Side-chain swaps in a minibinder for a MarR family regulator

A phenylalanine near the end of one target helix, flanked by a serine and a histidine, marked the site. The target was a MarR family transcriptional regulator from Alphaproteobacteria, possibly a single domain of it, and the binder was a helical protein of 83 residues. All structures and outcomes were computed, so every binding effect is a prediction and none is a measurement.

Target sequence: MINADILSLMGHTAMGTRLKRAGQMMQAAAQKWLEAQGCDLPSAQMPVIAALSFHGARTTGELAETLGIAQPGVSRLIAGMEKAGWVRSKADETDKRIRLITLSDAGAELAAKAERDYWPVIGRAVEQITTGLEGDFLAQLETLELRLSAGALDQALKEETLS

Starting binder: SLTERFVEAGRRFARNSGDPGLKERFLRLAEELKAQEEDPAKRKEHERIAMRAYFRLLEYPGTPRLEAELARFRAQLEALAAQ

Modelled complex:
Amino acid sequence: MINADILSLMGHTAMGTRLKRAGQMMQAAAQKWLEAQGCDLPSAQMPVIAALSFHGARTTGELAETLGIAQPGVSRLIAGMEKAGWVRSKADETDKRIRLITLSDAGAELAAKAERDYWPVIGRAVEQITTGLEGDFLAQLETLELRLSAGALDQALKEETLS
Amino acid sequence: SLTERFVEAGRRFARNSGDPGLKERFLRLAEELKAQEEDPAKRKEHERIAMRAYFRLLEYPGTPRLEAELARFRAQLEALAAQ
Repeated sequence: MINADILSLMGHTAMGTRLKRAGQMMQAAAQKWLEAQGCDLPSAQMPVIAALSFHGARTTGELAETLGIAQPGVSRLIAGMEKAGWVRSKADETDKRIRLITLSDAGAELAAKAERDYWPVIGRAVEQITTGLEGDFLAQLETLELRLSAGALDQALKEETLS
Repeated sequence: SLTERFVEAGRRFARNSGDPGLKERFLRLAEELKAQEEDPAKRKEHERIAMRAYFRLLEYPGTPRLEAELARFRAQLEALAAQ
């Protein structure tokens, strides 16, 4: 039985807080497993590795958009990753005022290892625990995120206030 | 078609992700699909589909599930082209 805490009793009102709690629990489990595999990359940095592995090179603004987080947070994350040797920056070929972020050799080796040994395992494990829920949970989460990005909750709240 | 080449490149990459040439070909074809599209919103959607494929196809190498995922991505790309 789930703990009968206030969040579980509030229904849709606490949905945002409950999603945050569930996401933190999933992230902590994945982090613990990665550490046991010898991966010393903080879990917050793995999405940067993934984005750069796919795109090759990105500005901090492009990474912010891809990761769904604010640019100051991305800049701090990149600074730490550059200091740790996972990424590097260089001037854009067509506009030298723009800095492009790429994987270092070490970052590329980590991405290759993640492609083989980390991401597929985590993905299948998460799929296993979400199997048997009503509908396709990953697809439902993606749809919800798109709706939230388009302002659907803001609009729904406005409509409730006007009625 | 470019969509057919992308899907085949995804299959080959998923079956042998350790081959850098297969990864490079998959990602290049993803970029070519995006680049042929003039509408910025459709270009973004092409990128999203390709990025999802990059991660999802690695989960199912050598299984019938791989072909199901490839068919799903093909259908998404064809639907986008029809808009």

The phenylalanine was target F54. In the starting model, the binder's second and third helices lay against it, and the third extended past target E115 and W119 toward E127. Each mutant was built on the current lead and compared with it, beginning with the starting binder. Swaps always refer to binder residues.

1. L27R was predicted to perform worse against the target than the current lead. On the second helix, L27 had rested against target F54. The arginine kept that contact and reached target H55, while binder F26 and M51 also gained packing. The added contacts did not explain the decline, and the swap was dropped.

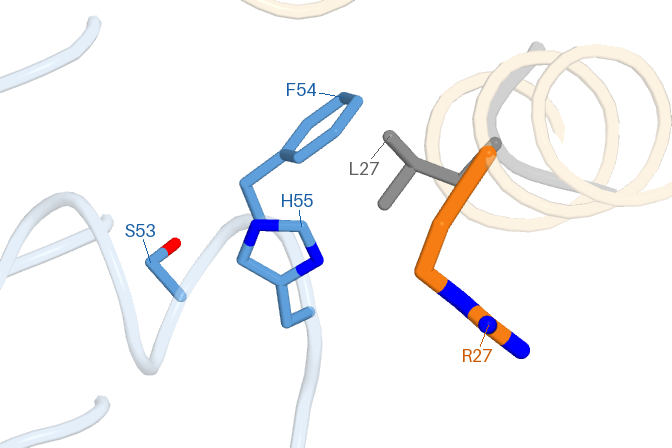
L27R beside target S53, F54 and H55, with the old side chain gray, the new one orange and target residues blue. Dashes in these pictures mark polar contacts in a single prediction; the text counts only contacts that most of the models share.

2. E47L+R52K+F55M+L58F associated far less readily in the prediction. All four positions lay on the third helix. E47 had touched target H55, R52 had paired with target E142, F55 had packed against target A50 and W119, and L58 had met target E115. The mutant had no dependable bound arrangement, and the loss could not be assigned to any one swap.

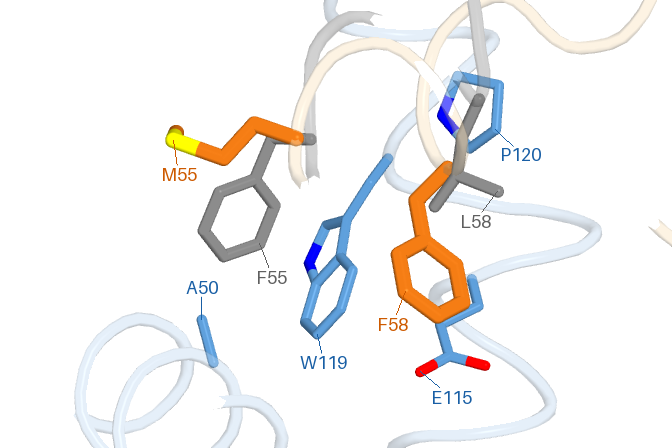
F55M and L58F, laid onto the earlier design's pose, with target A50, E115, W119 and P120.

3. Y54W+L58R left the modelled hold on the target looser. Binder Y54, on the third helix, had hydrogen-bonded to target S53 and E115 while packing against target F54, E115 and W119. Tryptophan, lacking the hydroxyl, lost the hydrogen bonds and the W119 contact. R58 formed a salt bridge with target E115, but binder K23 stopped packing there. The new charge pair apparently did not repay these losses, though neither swap was tested alone.

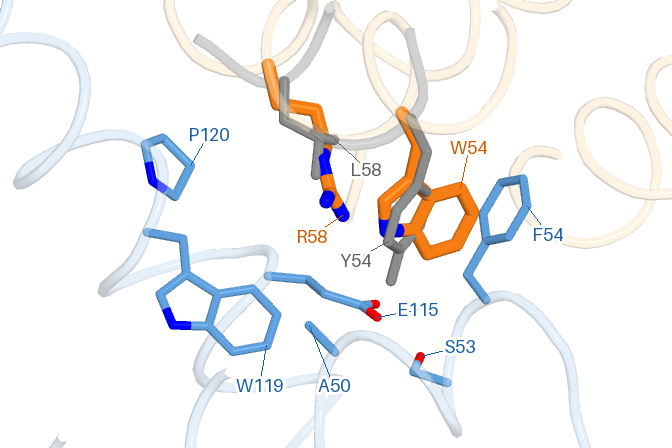
Y54W and L58R with target S53, F54, E115 and W119.

4. With E32R, predicted binding was about the same. This second-helix position made no lasting contact with the target as either glutamate or arginine, which probably explained why reversing its charge mattered so little. The swap was not kept.

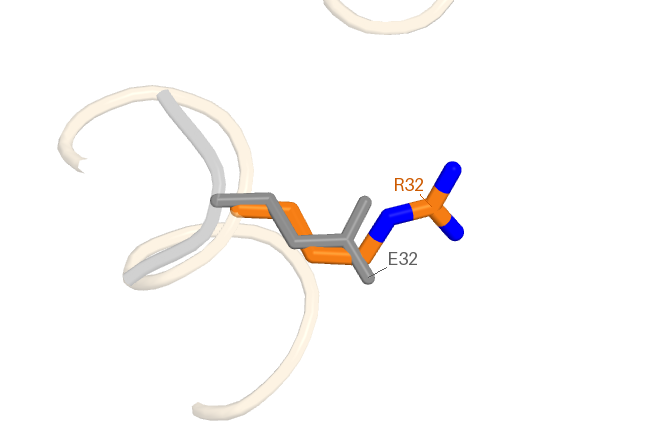
E32R, with no target residue close enough to be drawn.

5. Y54R performed far worse than the current lead in the calculation, and no reliable pose emerged. Arginine might in principle have paired with target E115, but it could not reproduce the tyrosine's flat ring and hydroxyl. This single swap suggested that the space between target S53, F54, E115 and W119 needed ring packing and hydrogen bonding together, consistent with the tryptophan result.

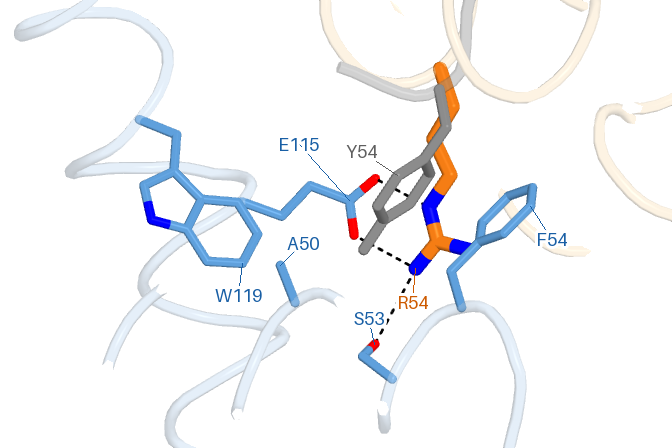
Y54R with target A50, S53, F54, E115 and W119.

6. E59D+Y60N was predicted to associate much less readily. At the end of the third helix, E59 had packed on target G123 and made a backbone hydrogen bond with target R124, while sitting close to the like charge of target E127. Y60 had hydrogen-bonded to that glutamate. The shorter D59 packed only on target P120, and N60 had no stable contact. Farther away, binder Y54 lost its bond to target S53, so the damage seemed to spread along the helix.

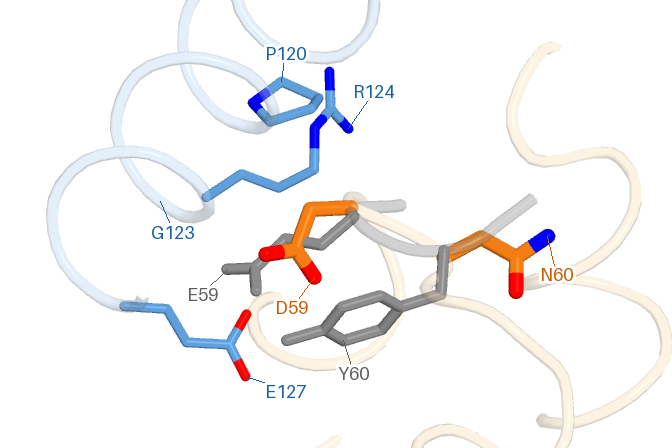
E59D and Y60N with target P120, G123, R124 and E127.

7. K23D left the predicted grip far looser. From the second helix, K23 had hydrogen-bonded to target S53 and formed a salt bridge with target E115. Aspartate was probably too short to span those partners, and it would have brought a negative charge toward the glutamate. The mutant could not be placed on the target with confidence.

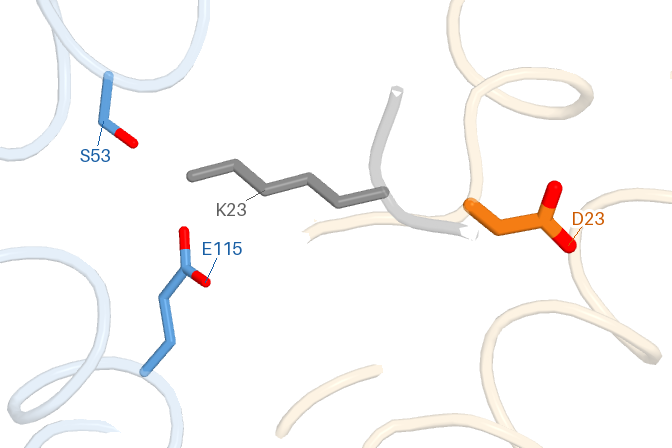
K23D with target S53 and E115.

8. For E59D+Y60Q, computed binding was plainly worse. D59 still packed on target G123 but lost the backbone bond with target R124. Q60 only grazed R124 and gave up the tyrosine's bond to target E127. New salt bridges from binder E47 to target R58 and from binder R56 to target E142 evidently did not compensate. The decline was smaller than in mutant 6, suggesting that, beside D59, the longer amide was the less disruptive substitute for tyrosine.

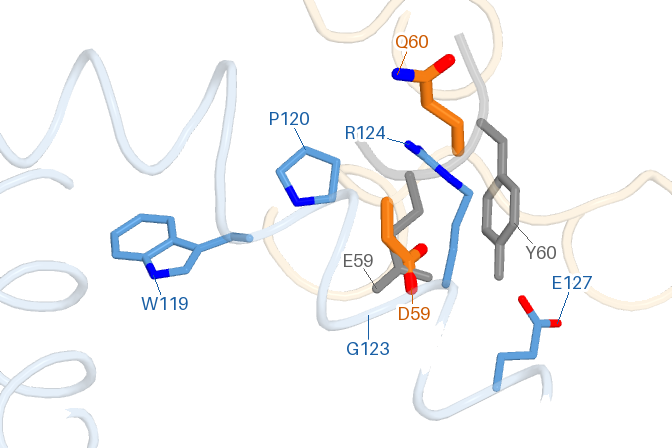
E59D and Y60Q with target P120, G123, R124 and E127.

9. E59Q was predicted to perform better against the target. Glutamine kept the packing on target G123 and the backbone bond with target R124, and added packing against R124. The likely benefit was removal of the negative charge beside target E127 without loss of reach, whereas aspartate had kept the charge and shortened the side chain. This mutant became the current lead.

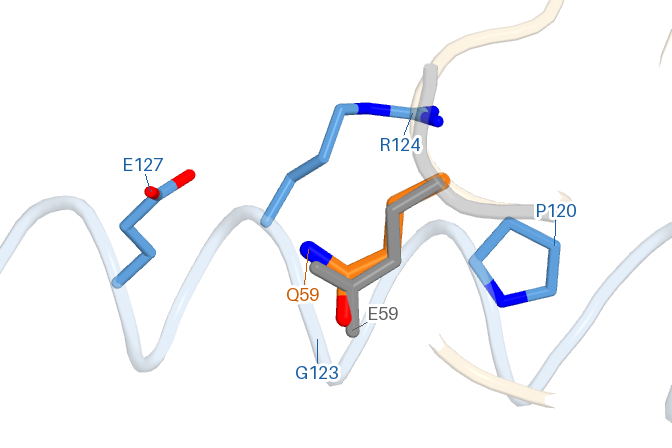
E59Q with target P120, G123, R124 and E127.

10. K23L+L27I+R48M+R56A associated far less readily in the model and gave no trustworthy pose. Leucine could not supply the polar bonds of K23 to target S53 and E115, and alanine could not supply the salt bridge that R56, on the third helix, made with target E127 in the current lead. L27I reshaped a side chain touching target F54, while R48 had lacked a steady partner. Losing the lysine was a plausible cause, but the swaps were not separated.

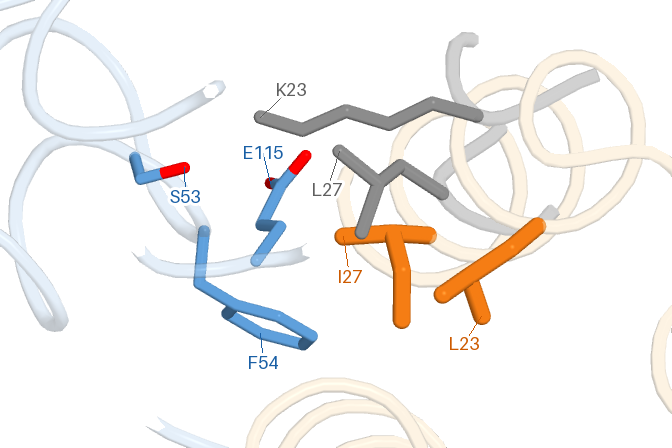
K23L and L27I, laid onto the earlier design's pose, with target S53, F54 and E115.

11. M51F+F55R made the expected hold much looser, leaving the bound arrangement uncertain. On the third helix, M51 had packed against target F54, and F55 against target A50 and W119. A rigid ring may have fitted poorly where flexible methionine had been, or arginine may have been costly on that nonpolar patch. Either swap, or both, could have been responsible.

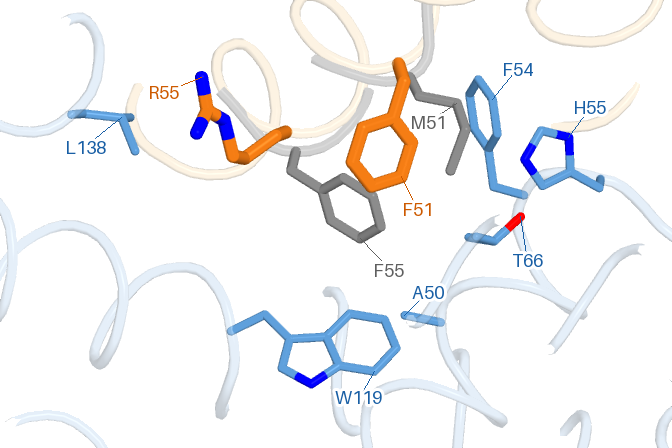
M51F and F55R with target A50, F54, H55 and W119.

12. With K23M+R56K, predicted binding was far worse. K56 preserved the salt bridge with target E127, but M23 merely brushed target E115 and lost the lysine's polar bonds. Binder F13 and G18 gained contacts with E115, while binder K44 lost its pairing with target E65. Together with mutants 7 and 10, this suggested that position 23 needed a positive tip as well as length.

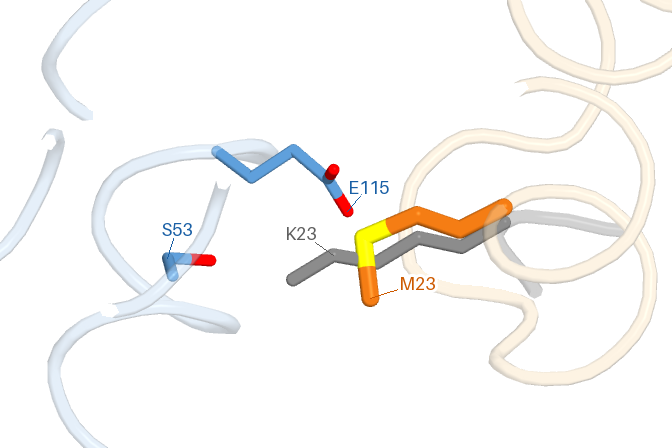
K23M with target S53 and E115.

13. F13E+R48Q+A50G+L58F performed far worse than the current lead in the prediction. On the first helix, F13E removed a faint contact with target E115, and position 48 stayed unengaged. G50 scarcely reached target F54, where alanine had packed, while F58 still met E115. Binder R52 lost its salt bridge with target E142, and binder Y54 lost contact with target W119. Glycine and the loss of a ring may have unsettled the helices, but no single cause was established.

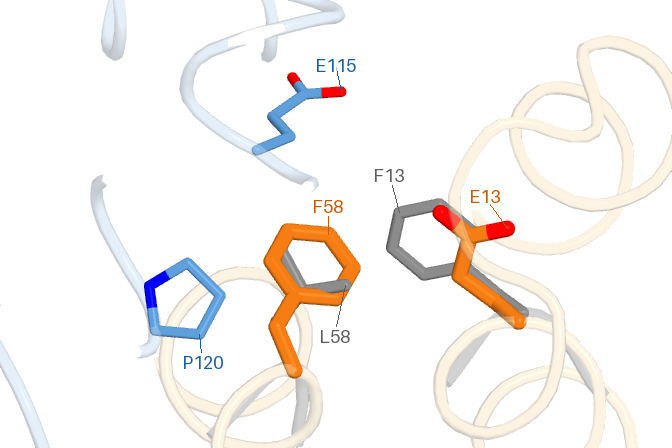
L58F and F13E with target E115 and P120.

14. A14V+S17L+L27R+L33F was computed to associate more readily. In the loop after the first helix, L17 packed against target R116, which serine had only skimmed. R27 hydrogen-bonded to the backbone of target S53 and F54 and packed along target F54, H55 and G56. Arginine can suit such a helix end, where backbone carbonyls are exposed. Positions 14 and 33 had no steady target contact before or after. Because L27R alone had fared worse in mutant 1, any benefit from it seemed to depend on the surrounding sequence. All four swaps entered the current lead, with the credit unassigned.

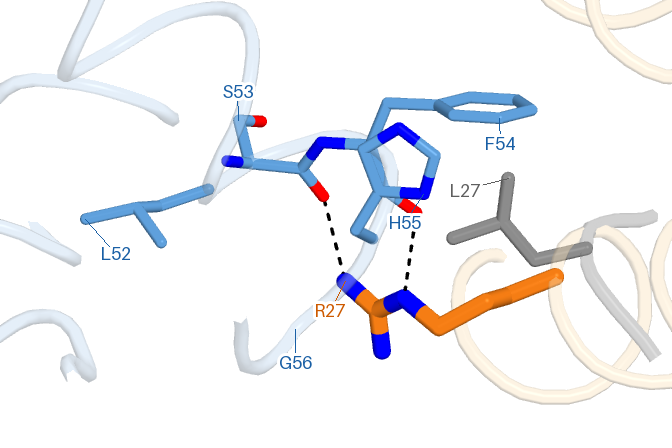
L27R with target L52, S53, F54, H55 and G56.

15. A81L left the modelled hold essentially as it was. Near the end of the fourth helix, neither alanine nor leucine engaged the target, so the extra nonpolar bulk presumably had nothing to contribute. It was not carried forward.

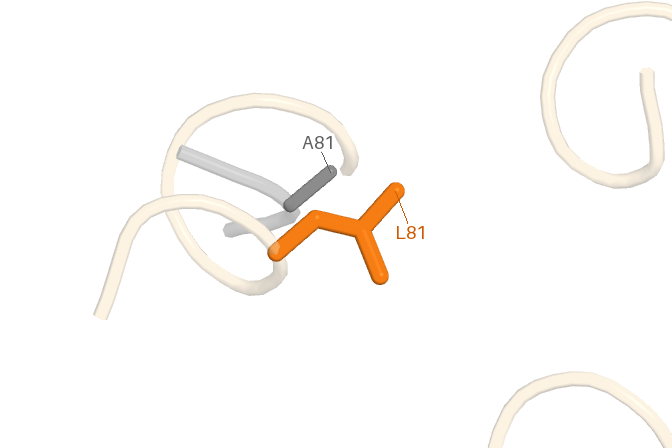
A81L, with no target residue close enough to be drawn.

16. With A30V+P61H, predicted binding was better. On the second helix, valine packed against target F54, which alanine had hardly reached. In the loop after the third helix, proline had made no steady contact, whereas histidine hydrogen-bonded to the backbone of target R116 and packed on target R116 and P120. Binder Q59 gained a hydrogen bond to target E127, although binder Y54 lost its packing on target W119. Both swaps plausibly helped, but neither was isolated, and both were kept.

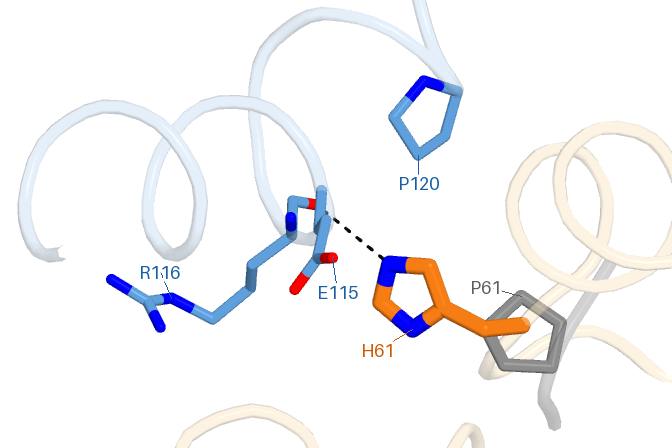
P61H with target E115, R116 and P120.

Mutant 16 was the best design overall, carrying A14V+S17L+L27R+A30V+L33F+E59Q+P61H. It was predicted to bind far better than the starting binder, with a confidently modelled interface.

Final binder: SLTERFVEAGRRFVRNLGDPGLKERFRRLVEEFKAQEEDPAKRKEHERIAMRAYFRLLQYHGTPRLEAELARFRAQLEALAAQ

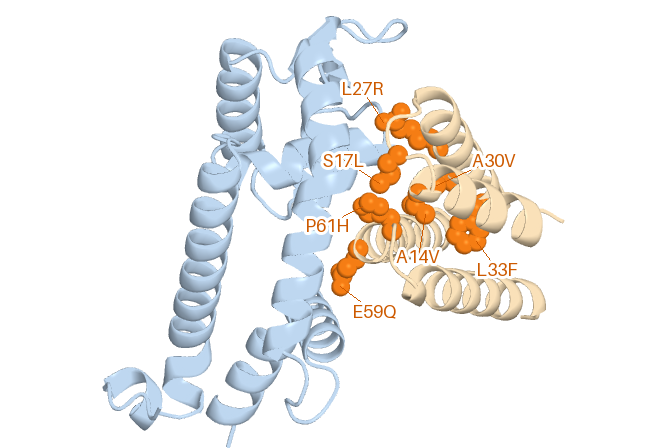
The whole final complex, with the target pale blue, the binder pale orange and side chains that differ from the start as orange spheres.

The predictions favored a binder that met target S53 and E115 with a long, positive side chain at position 23 and a tyrosine at position 54. Single swaps at these positions gave the clearest evidence of what carried the interface. Around that pair, the favored design placed nonpolar V30 and M51 against target F54, aromatic F55 against target A50 and W119, and L58 against target E115. Near target E127, it used a neutral glutamine at position 59, supported by binder Y60, R56 and R65.

At the edges, the models favored binder L17 and H61 against target R116, and binder R27 at the helix end around target F54, although these succeeded only in combinations. They disfavored acidic or nonpolar replacements for binder K23, arginine in place of binder Y54, a negative charge at position 59, and shortening positions 59 and 60 together. Swaps away from the interface at positions 32 and 81 offered no predicted gain.